# Fitting an antibody to a charged patch on Darcynin 1

How does a protein hold on to a surface that water already solvates well? This site on Darcynin 1, from Actinomycetes, mixes arginines and carboxylates with nonpolar patches across helices, strands and loops. Burying a polar group costs it some of its water, and a binder has to offer something in return.

The target sequence: MRYGIVLTCTVTPRWLALSREERDAMRAAHLDPVFAAYADRVRARFFDAEAFNGRFSDFAVLETDDLGAYYFLVEALRDTPLVSEGHFVLGEVFLGVEDGFQAYQRALAEGAGSR

The starting antibody Fv: VH: EVQLVESGGGLVQPGGSLRLSCAASGFDIGPSLMNWVRQAPGKGLEWVGEIPSYFGEDTTHYAESVKGRFTISRDDSKNSLYLQMNSLKTEDTAVYYCARLRIFSATPVSEEYRVPPWGQGTTVTVSS VL: DIVMTQTPLSLSVTPGQPASISCKSSQSLLTSLGYNYLNWVLQKPGQSPQRLIYEASNRDSGVPDRFSGSGSGTDFTLKISRVEAEDVGVYYCMQDYSPPTFGQGTKLEIK

A model of the two together, with the target as the first chain:
Amino acid sequence: MRYGIVLTCTVTPRWLALSREERDAMRAAHLDPVFAAYADRVRARFFDAEAFNGRFSDFAVLETDDLGAYYFLVEALRDTPLVSEGHFVLGEVFLGVEDGFQAYQRALAEGAGSR
Amino acid sequence: EVQLVESGGGLVQPGGSLRLSCAASGFDIGPSLMNWVRQAPGKGLEWVGEIPSYFGEDTTHYAESVKGRFTISRDDSKNSLYLQMNSLKTEDTAVYYCARLRIFSATPVSEEYRVPPWGQGTTVTVSS
Amino acid sequence: DIVMTQTPLSLSVTPGQPASISCKSSQSLLTSLGYNYLNWVLQKPGQSPQRLIYEASNRDSGVPDRFSGSGSGTDFTLKISRVEAEDVGVYYCMQDYSPPTFGQGTKLEIK
Repeated sequence: MRYGIVLTCTVTPRWLALSREERDAMRAAHLDPVFAAYADRVRARFFDAEAFNGRFSDFAVLETDDLGAYYFLVEALRDTPLVSEGHFVLGEVFLGVEDGFQAYQRALAEGAGSR
Repeated sequence: EVQLVESGGGLVQPGGSLRLSCAASGFDIGPSLMNWVRQAPGKGLEWVGEIPSYFGEDTTHYAESVKGRFTISRDDSKNSLYLQMNSLKTEDTAVYYCARLRIFSATPVSEEYRVPPWGQGTTVTVSS
Repeated sequence: DIVMTQTPLSLSVTPGQPASISCKSSQSLLTSLGYNYLNWVLQKPGQSPQRLIYEASNRDSGVPDRFSGSGSGTDFTLKISRVEAEDVGVYYCMQDYSPPTFGQGTKLEIK
């Protein structure tokens, strides 16, 4: 099965106090390597959202066929200074199955518990 | 520097067995989906199989041509990938590559993180 | 099993002229989030394969801009705007939507 995931997060005043050069360095040192390690199974796109709501500042849209890889990616994110030192706060997770209803209908037509 | 190095190729008789190794350096194979790909003399590329990360479901997949005869394993503590080949046939004669075939461009990572590595290959010859 | 079909299987091209390679998949490689799971791989004579294009249209680092990929769903194309001598080799399309499969390869030669 293929999954779509929306992961929200909020940057904190500690992050906002950094210069753009400092933010770029923090992303390169701590964010990019985490996503690179799981880039063969987890695709991600990042969106700035602060101007559009008051609940979160950013979200990522992830796509994967391996929820285990997603889980380890999030664990690795929590271990970075970005999260552990309070620059980012991870928010809500929204998870869905791509074409899940169509997959269910195919299983009914075949009369078996399909994979 | 990111590198994959295959070893263990050689000449073997039909029905025999051989074990290939792939040593990775410059990146951690633990979270990676690793692959074996082969190329028979004068032929195109053929995917052999894949093995997921160390805590994934047991979702090792094989091409139909090798299913039941070949087994992929990994030793993440040695940063290494293995291909056990049993019941070898003459049609298994090929150069065998280990590779990381999928890297999605989902983040602003450096180019070295995004280029999927291939090894240089190791030659297996199955001949009587 | 996703079958990848390339045409042509062989090309002879005069230097400086364009080349085009077609790849068709037996099922759609496009996901709901708009990603095409199609790659182009080049194997130069005597070398290991190397990816050129990922996600149908994105060039890998170091790939000249004369290479371009296009297409979506089931129909994909690799174009070389002006073929150079160093472009000789075998070009494969490869899907990574499911367990990977390769096209048959297209051998490019200079004539």

Binder residues carry H: or L: for the heavy or light chain, numbered sequentially along each, and target residues have no prefix. Every structure and outcome here is computed, and none has been tested in the laboratory. Each candidate is made from, and compared with, the best design so far, called the working design.

## Contacts across both chains

Q: Is predicted binding lower or higher after H:F55L/H:R100H/L:Y37N?

A: Far lower. In the working design, H:F55 rests against F72, H:R100 pairs with D40 and hydrogen-bonds to the A36 backbone, and L:Y37 bonds to E63. Each replacement is shorter and histidine is mostly neutral, so these contacts may fail. The variant has no reliable pose, and the blame cannot be divided.

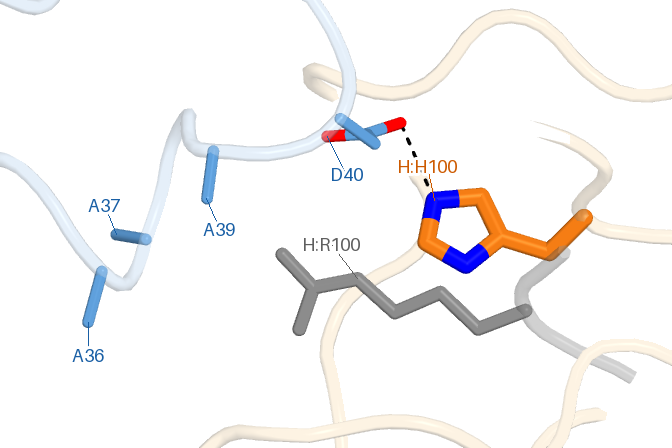
H:R100H beside A36, A37, A39 and D40, with the old side chain gray, the new one orange and target residues blue. Dashes in these pictures mark polar contacts in a single prediction; the discussion ignores those that don't recur across predictions.

Q: Plainly put, is L:T31F/L:E55Y/L:Y97H expected to help or harm binding?

A: It harms it greatly. L:T31 hydrogen-bonds to E63, L:E55 forms a salt bridge with R43, and L:Y97 lies against R2. Losing a hydroxyl at the first position and a charge at the second could matter, but the new contacts are uncertain.

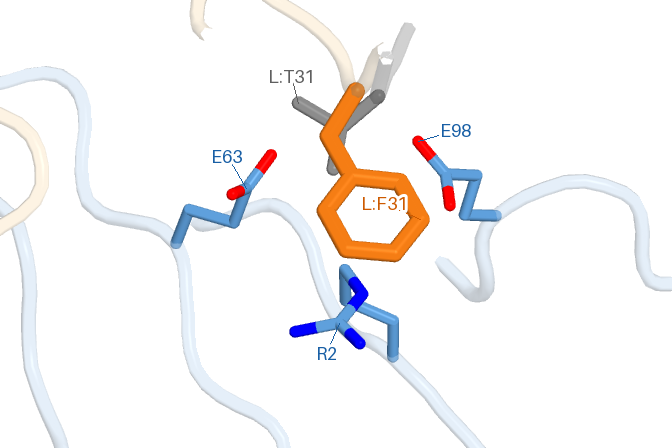
L:T31F, laid onto the working design's pose, near R2, E63 and E98.

## CDR-H3 and the loop around D40

Q: What would you anticipate from H:F104Q?

A: A steep predicted decline, with no dependable placement. The ring lies along A39 through R43, while its backbone bonds to that of A39. Glutamine could still make that bond, so the loss of the broad aromatic face is the likelier cause.

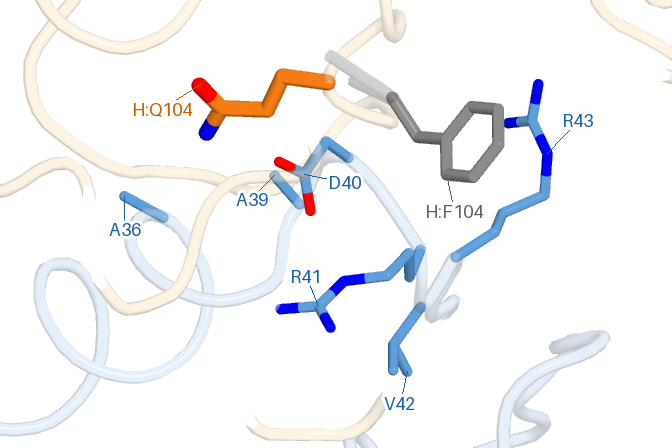
H:F104Q, overlaid on the working design's pose, beside A36 and A39 through R43.

Q: Would the antibody be expected to bind better or worse after H:R102G?

A: Much worse. The arginine bonds to the D40 backbone and pairs with D65, though it also sits near the positive R2. Glycine removes the side chain and may loosen the loop; no convincing complex emerges.

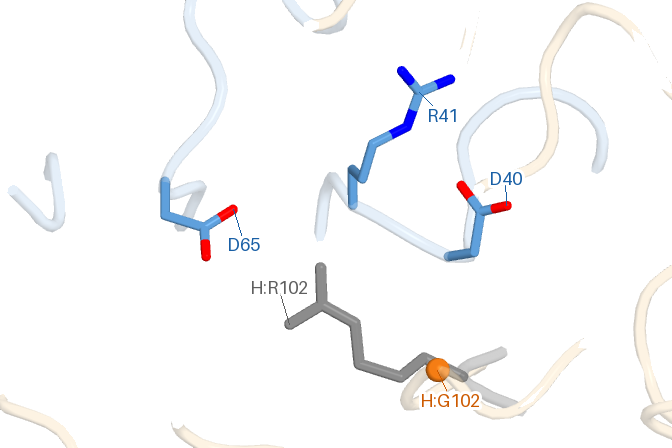
H:R102G, placed on the working design's pose, with D40, R41 and D65.

## The CDR1 loops and the flanking salt bridges

Q: Does H:L33S/H:P108H/L:L33Y tend to improve or spoil modelled binding?

A: It spoils it badly. H:L33 touches R41, H:P108 in CDR-H3 touches D32, and L:L33 sits against V61 and E63. Serine offers less surface, histidine frees a constrained backbone, and tyrosine needs more room. Without a trustworthy pose, any could be responsible.

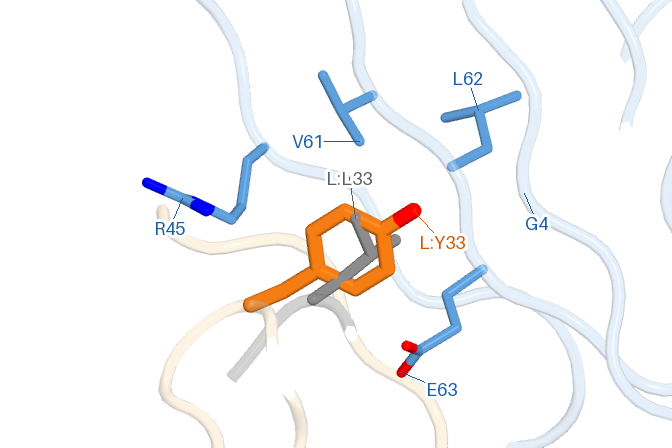
L:L33Y near R45, V61, L62 and E63.

Q: Is computed binding lower or higher with H:P31L/H:L33R/L:Y37N?

A: Much lower, and the pose is unresolved. H:P31 normally meets A37 and Y38, while H:L33R would bring positive charge near R41. L:Y37N again removes the hydroxyl that bonds to E63, but its own effect is not isolated.

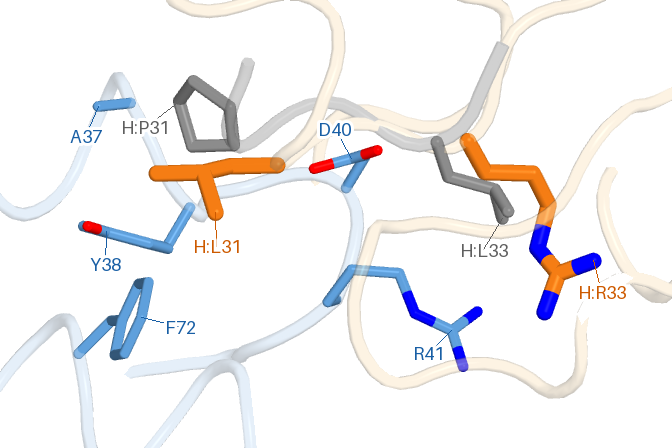
H:P31L/H:L33R with A37, Y38, D40, R41 and F72.

Q: Does H:R100S, in CDR-H3, help or harm predicted binding?

A: It harms it. The new geometry is uncertain, but serine is neutral and probably too short to reach D40 or A36. Together with the earlier histidine variant, this suggests a need for a long, positive side chain.

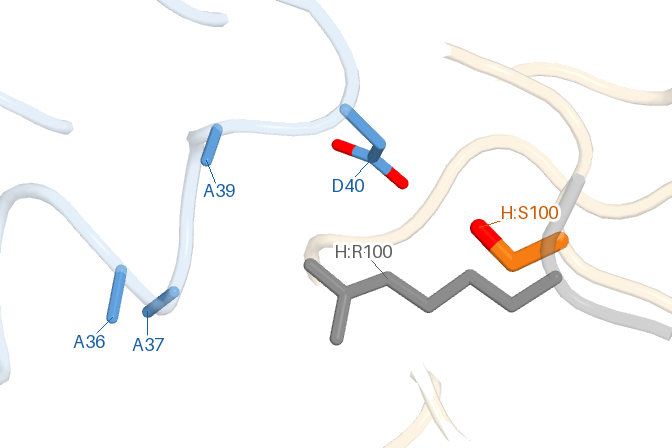
H:R100S beside A36, A37, A39 and D40.

Q: If you tried H:L33K/L:T31R/L:Y35E, what would you anticipate?

A: A large decline in modelled binding. Lysine would sit near R41 and arginine near R2, both potentially repulsive. Glutamate might suit R43 and R45, but it replaces a ring that contacts both and bonds to R45. No settled pose tells these effects apart.

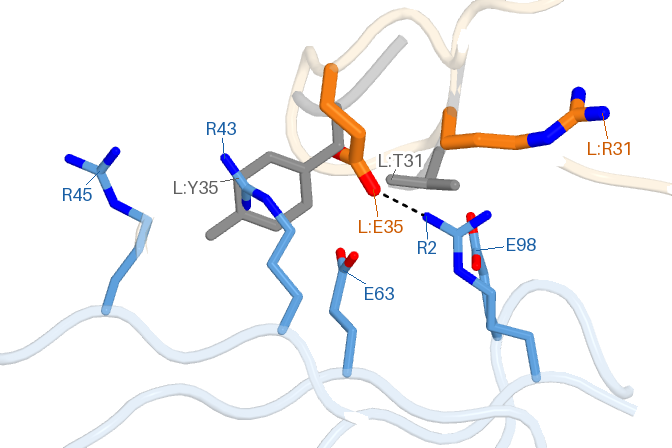
L:T31R/L:Y35E among R2, R43, R45, E63 and E98.

Q: Should we expect better or worse binding after L:E55Q, in CDR-L2?

A: Far worse, with no credible docking. Glutamine keeps roughly the shape of glutamate but lacks the charge that pairs with R43, so the salt bridge appears to be what matters.

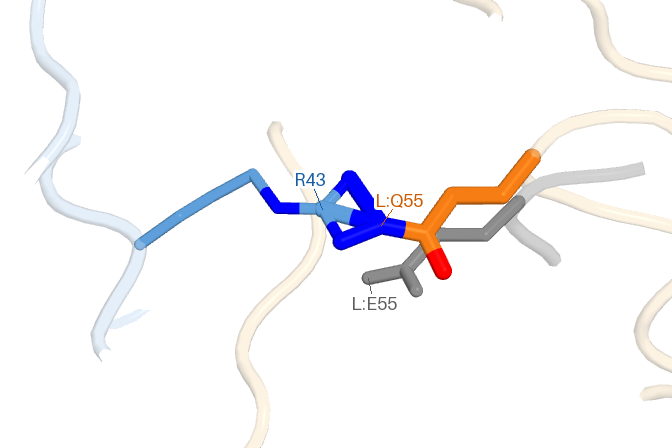
L:E55Q opposite R43.

## Along the target from F35 to A44

Q: Does H:A106N, in CDR-H3, tend to improve or spoil predicted binding?

A: It improves it. Alanine only grazes A44 and F46. Asparagine lies against R43 and A44 and hydrogen-bonds to the backbones of F35, V42 and A44. Its amide both donates and accepts, which plausibly suits this stretch of main chain and outweighs the lost contact between H:T107 and F46. The mutation joins the working design.

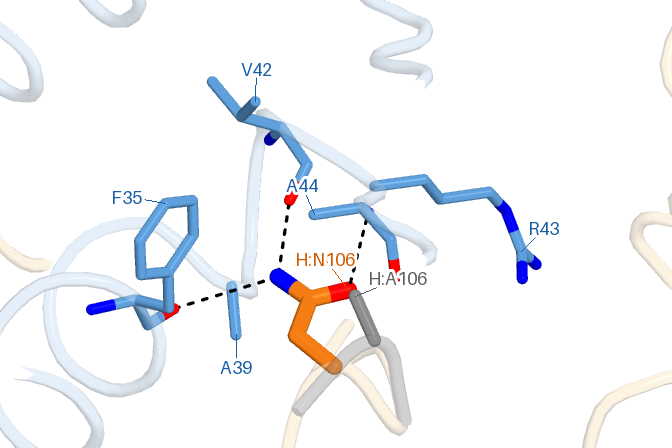
H:A106N with F35, A39, V42, R43 and A44.

Q: Is expected binding lower or higher after H:L33K/H:Y54F/H:R102L?

A: Far lower, without a reliable pose. H:Y54 in CDR-H2 has no stable contact in this working design, so suspicion falls on the others. Lysine again approaches R41, and leucine cannot reproduce the bond from H:R102 to the D40 backbone.

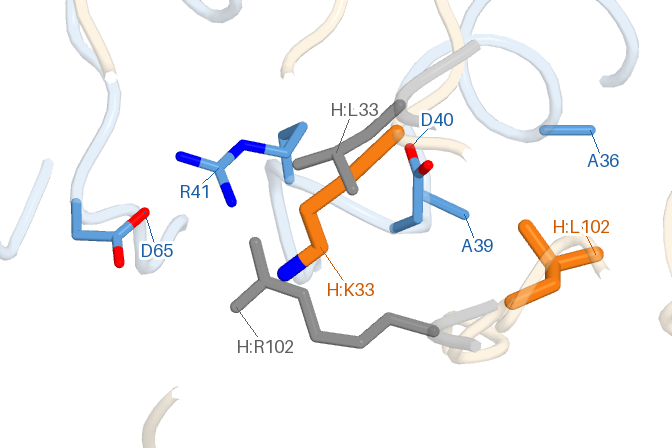
H:L33K/H:R102L near A39, D40, R41 and D65.

## CDR-L1 beside E63

Q: Does L:T31P help or harm computed binding?

A: It harms it. Proline still touches R2 but gives up threonine's contact and hydrogen bond with E63. L:Y37 trades its bond to R43 for one to R2, while L:L33 loses its packing against V61, and H:R102 against D40. A new bond from L:S32 to D99 apparently cannot compensate. A small hydroxyl-bearing residue seems preferred, consistent with the phenylalanine and arginine variants.

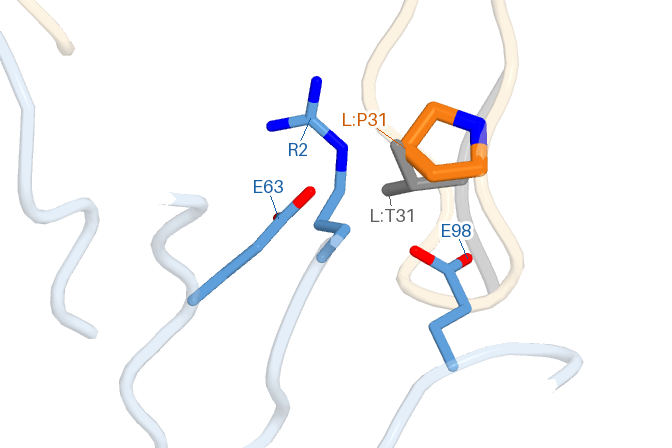
L:T31P beside R2, E63 and E98.

## CDR-H2 and the surface around D66

Q: What outcome would you anticipate for H:S32A/H:P52R/H:Y54N?

A: A predicted improvement. H:P52 hardly reaches R41, whereas arginine lies against it, despite their like charges, and forms a salt bridge with D66. H:A32 in CDR-H1 stays marginal, and H:N54 just brushes G68. Nearby, H:S53 now bonds to R41 through its backbone and H:F55 meets G68, although H:R102 loses packing against D40. The salt bridge is a plausible cause, but no variant isolates it. All three mutations are carried forward.

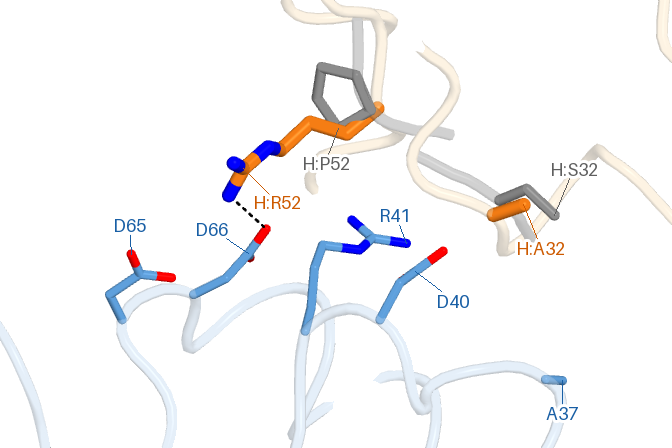
H:S32A/H:P52R with A37, D40, R41, D65 and D66.

Q: Would the antibody be predicted to bind better or worse after H:N54D?

A: Better, and the mutation is kept. The faint G68 contact gives way to a negative charge near D66, ordinarily a liability, while H:R102 settles against D40 again. These contacts do not clearly explain the gain.

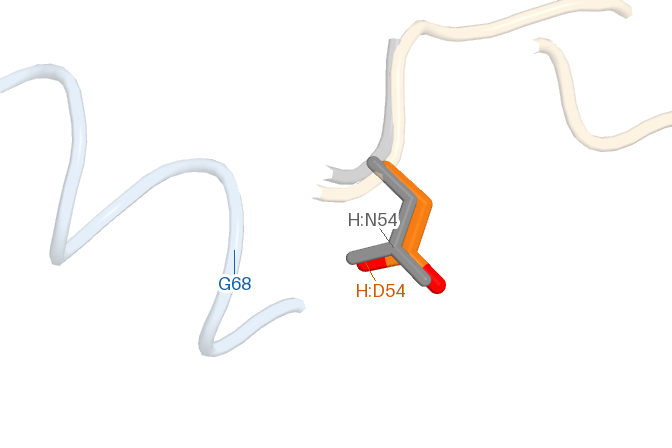
H:N54D near G68.

## The whole interface

The best design overall carries H:S32A/H:P52R/H:Y54D/H:A106N relative to the start. It ranks far above the start, and its interface is predicted with confidence.

Its sequence: VH: EVQLVESGGGLVQPGGSLRLSCAASGFDIGPALMNWVRQAPGKGLEWVGEIRSDFGEDTTHYAESVKGRFTISRDDSKNSLYLQMNSLKTEDTAVYYCARLRIFSNTPVSEEYRVPPWGQGTTVTVSS VL: DIVMTQTPLSLSVTPGQPASISCKSSQSLLTSLGYNYLNWVLQKPGQSPQRLIYEASNRDSGVPDRFSGSGSGTDFTLKISRVEAEDVGVYYCMQDYSPPTFGQGTKLEIK

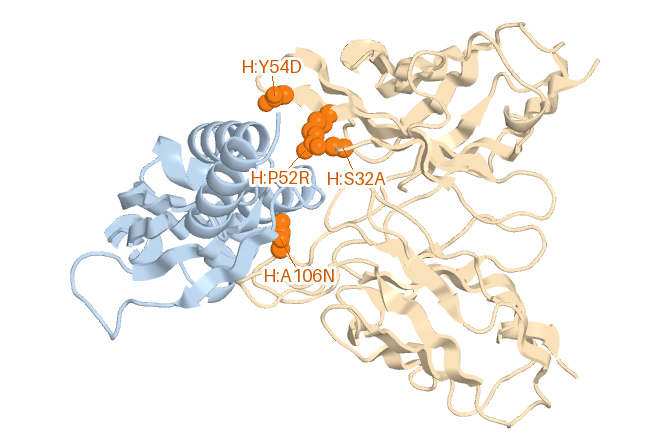
The final complex, with the target pale blue, the binder pale orange and side chains that differ from the start as orange spheres.

The predictions favor a CDR-H3 that holds the loop around D40: arginines at H:100 and H:102 for its charge and backbone, an aromatic ring at H:104, and a small amide at H:106 for the neighboring main chain. In the light chain, they favor a carboxylate at L:55 facing R43 and threonine at L:31 facing E63. In CDR-H2, they prefer aspartate to asparagine at H:54, for unclear reasons.

Support is weaker, coming only from combined mutations, for arginine at H:52 facing D66, leucines at H:33 and L:33, and tyrosines at L:35 and L:37. The predictions argue against neutralizing the partners of D40 and R43, removing the H:104 ring, or placing proline at L:31, and more tentatively against a positive charge at H:33.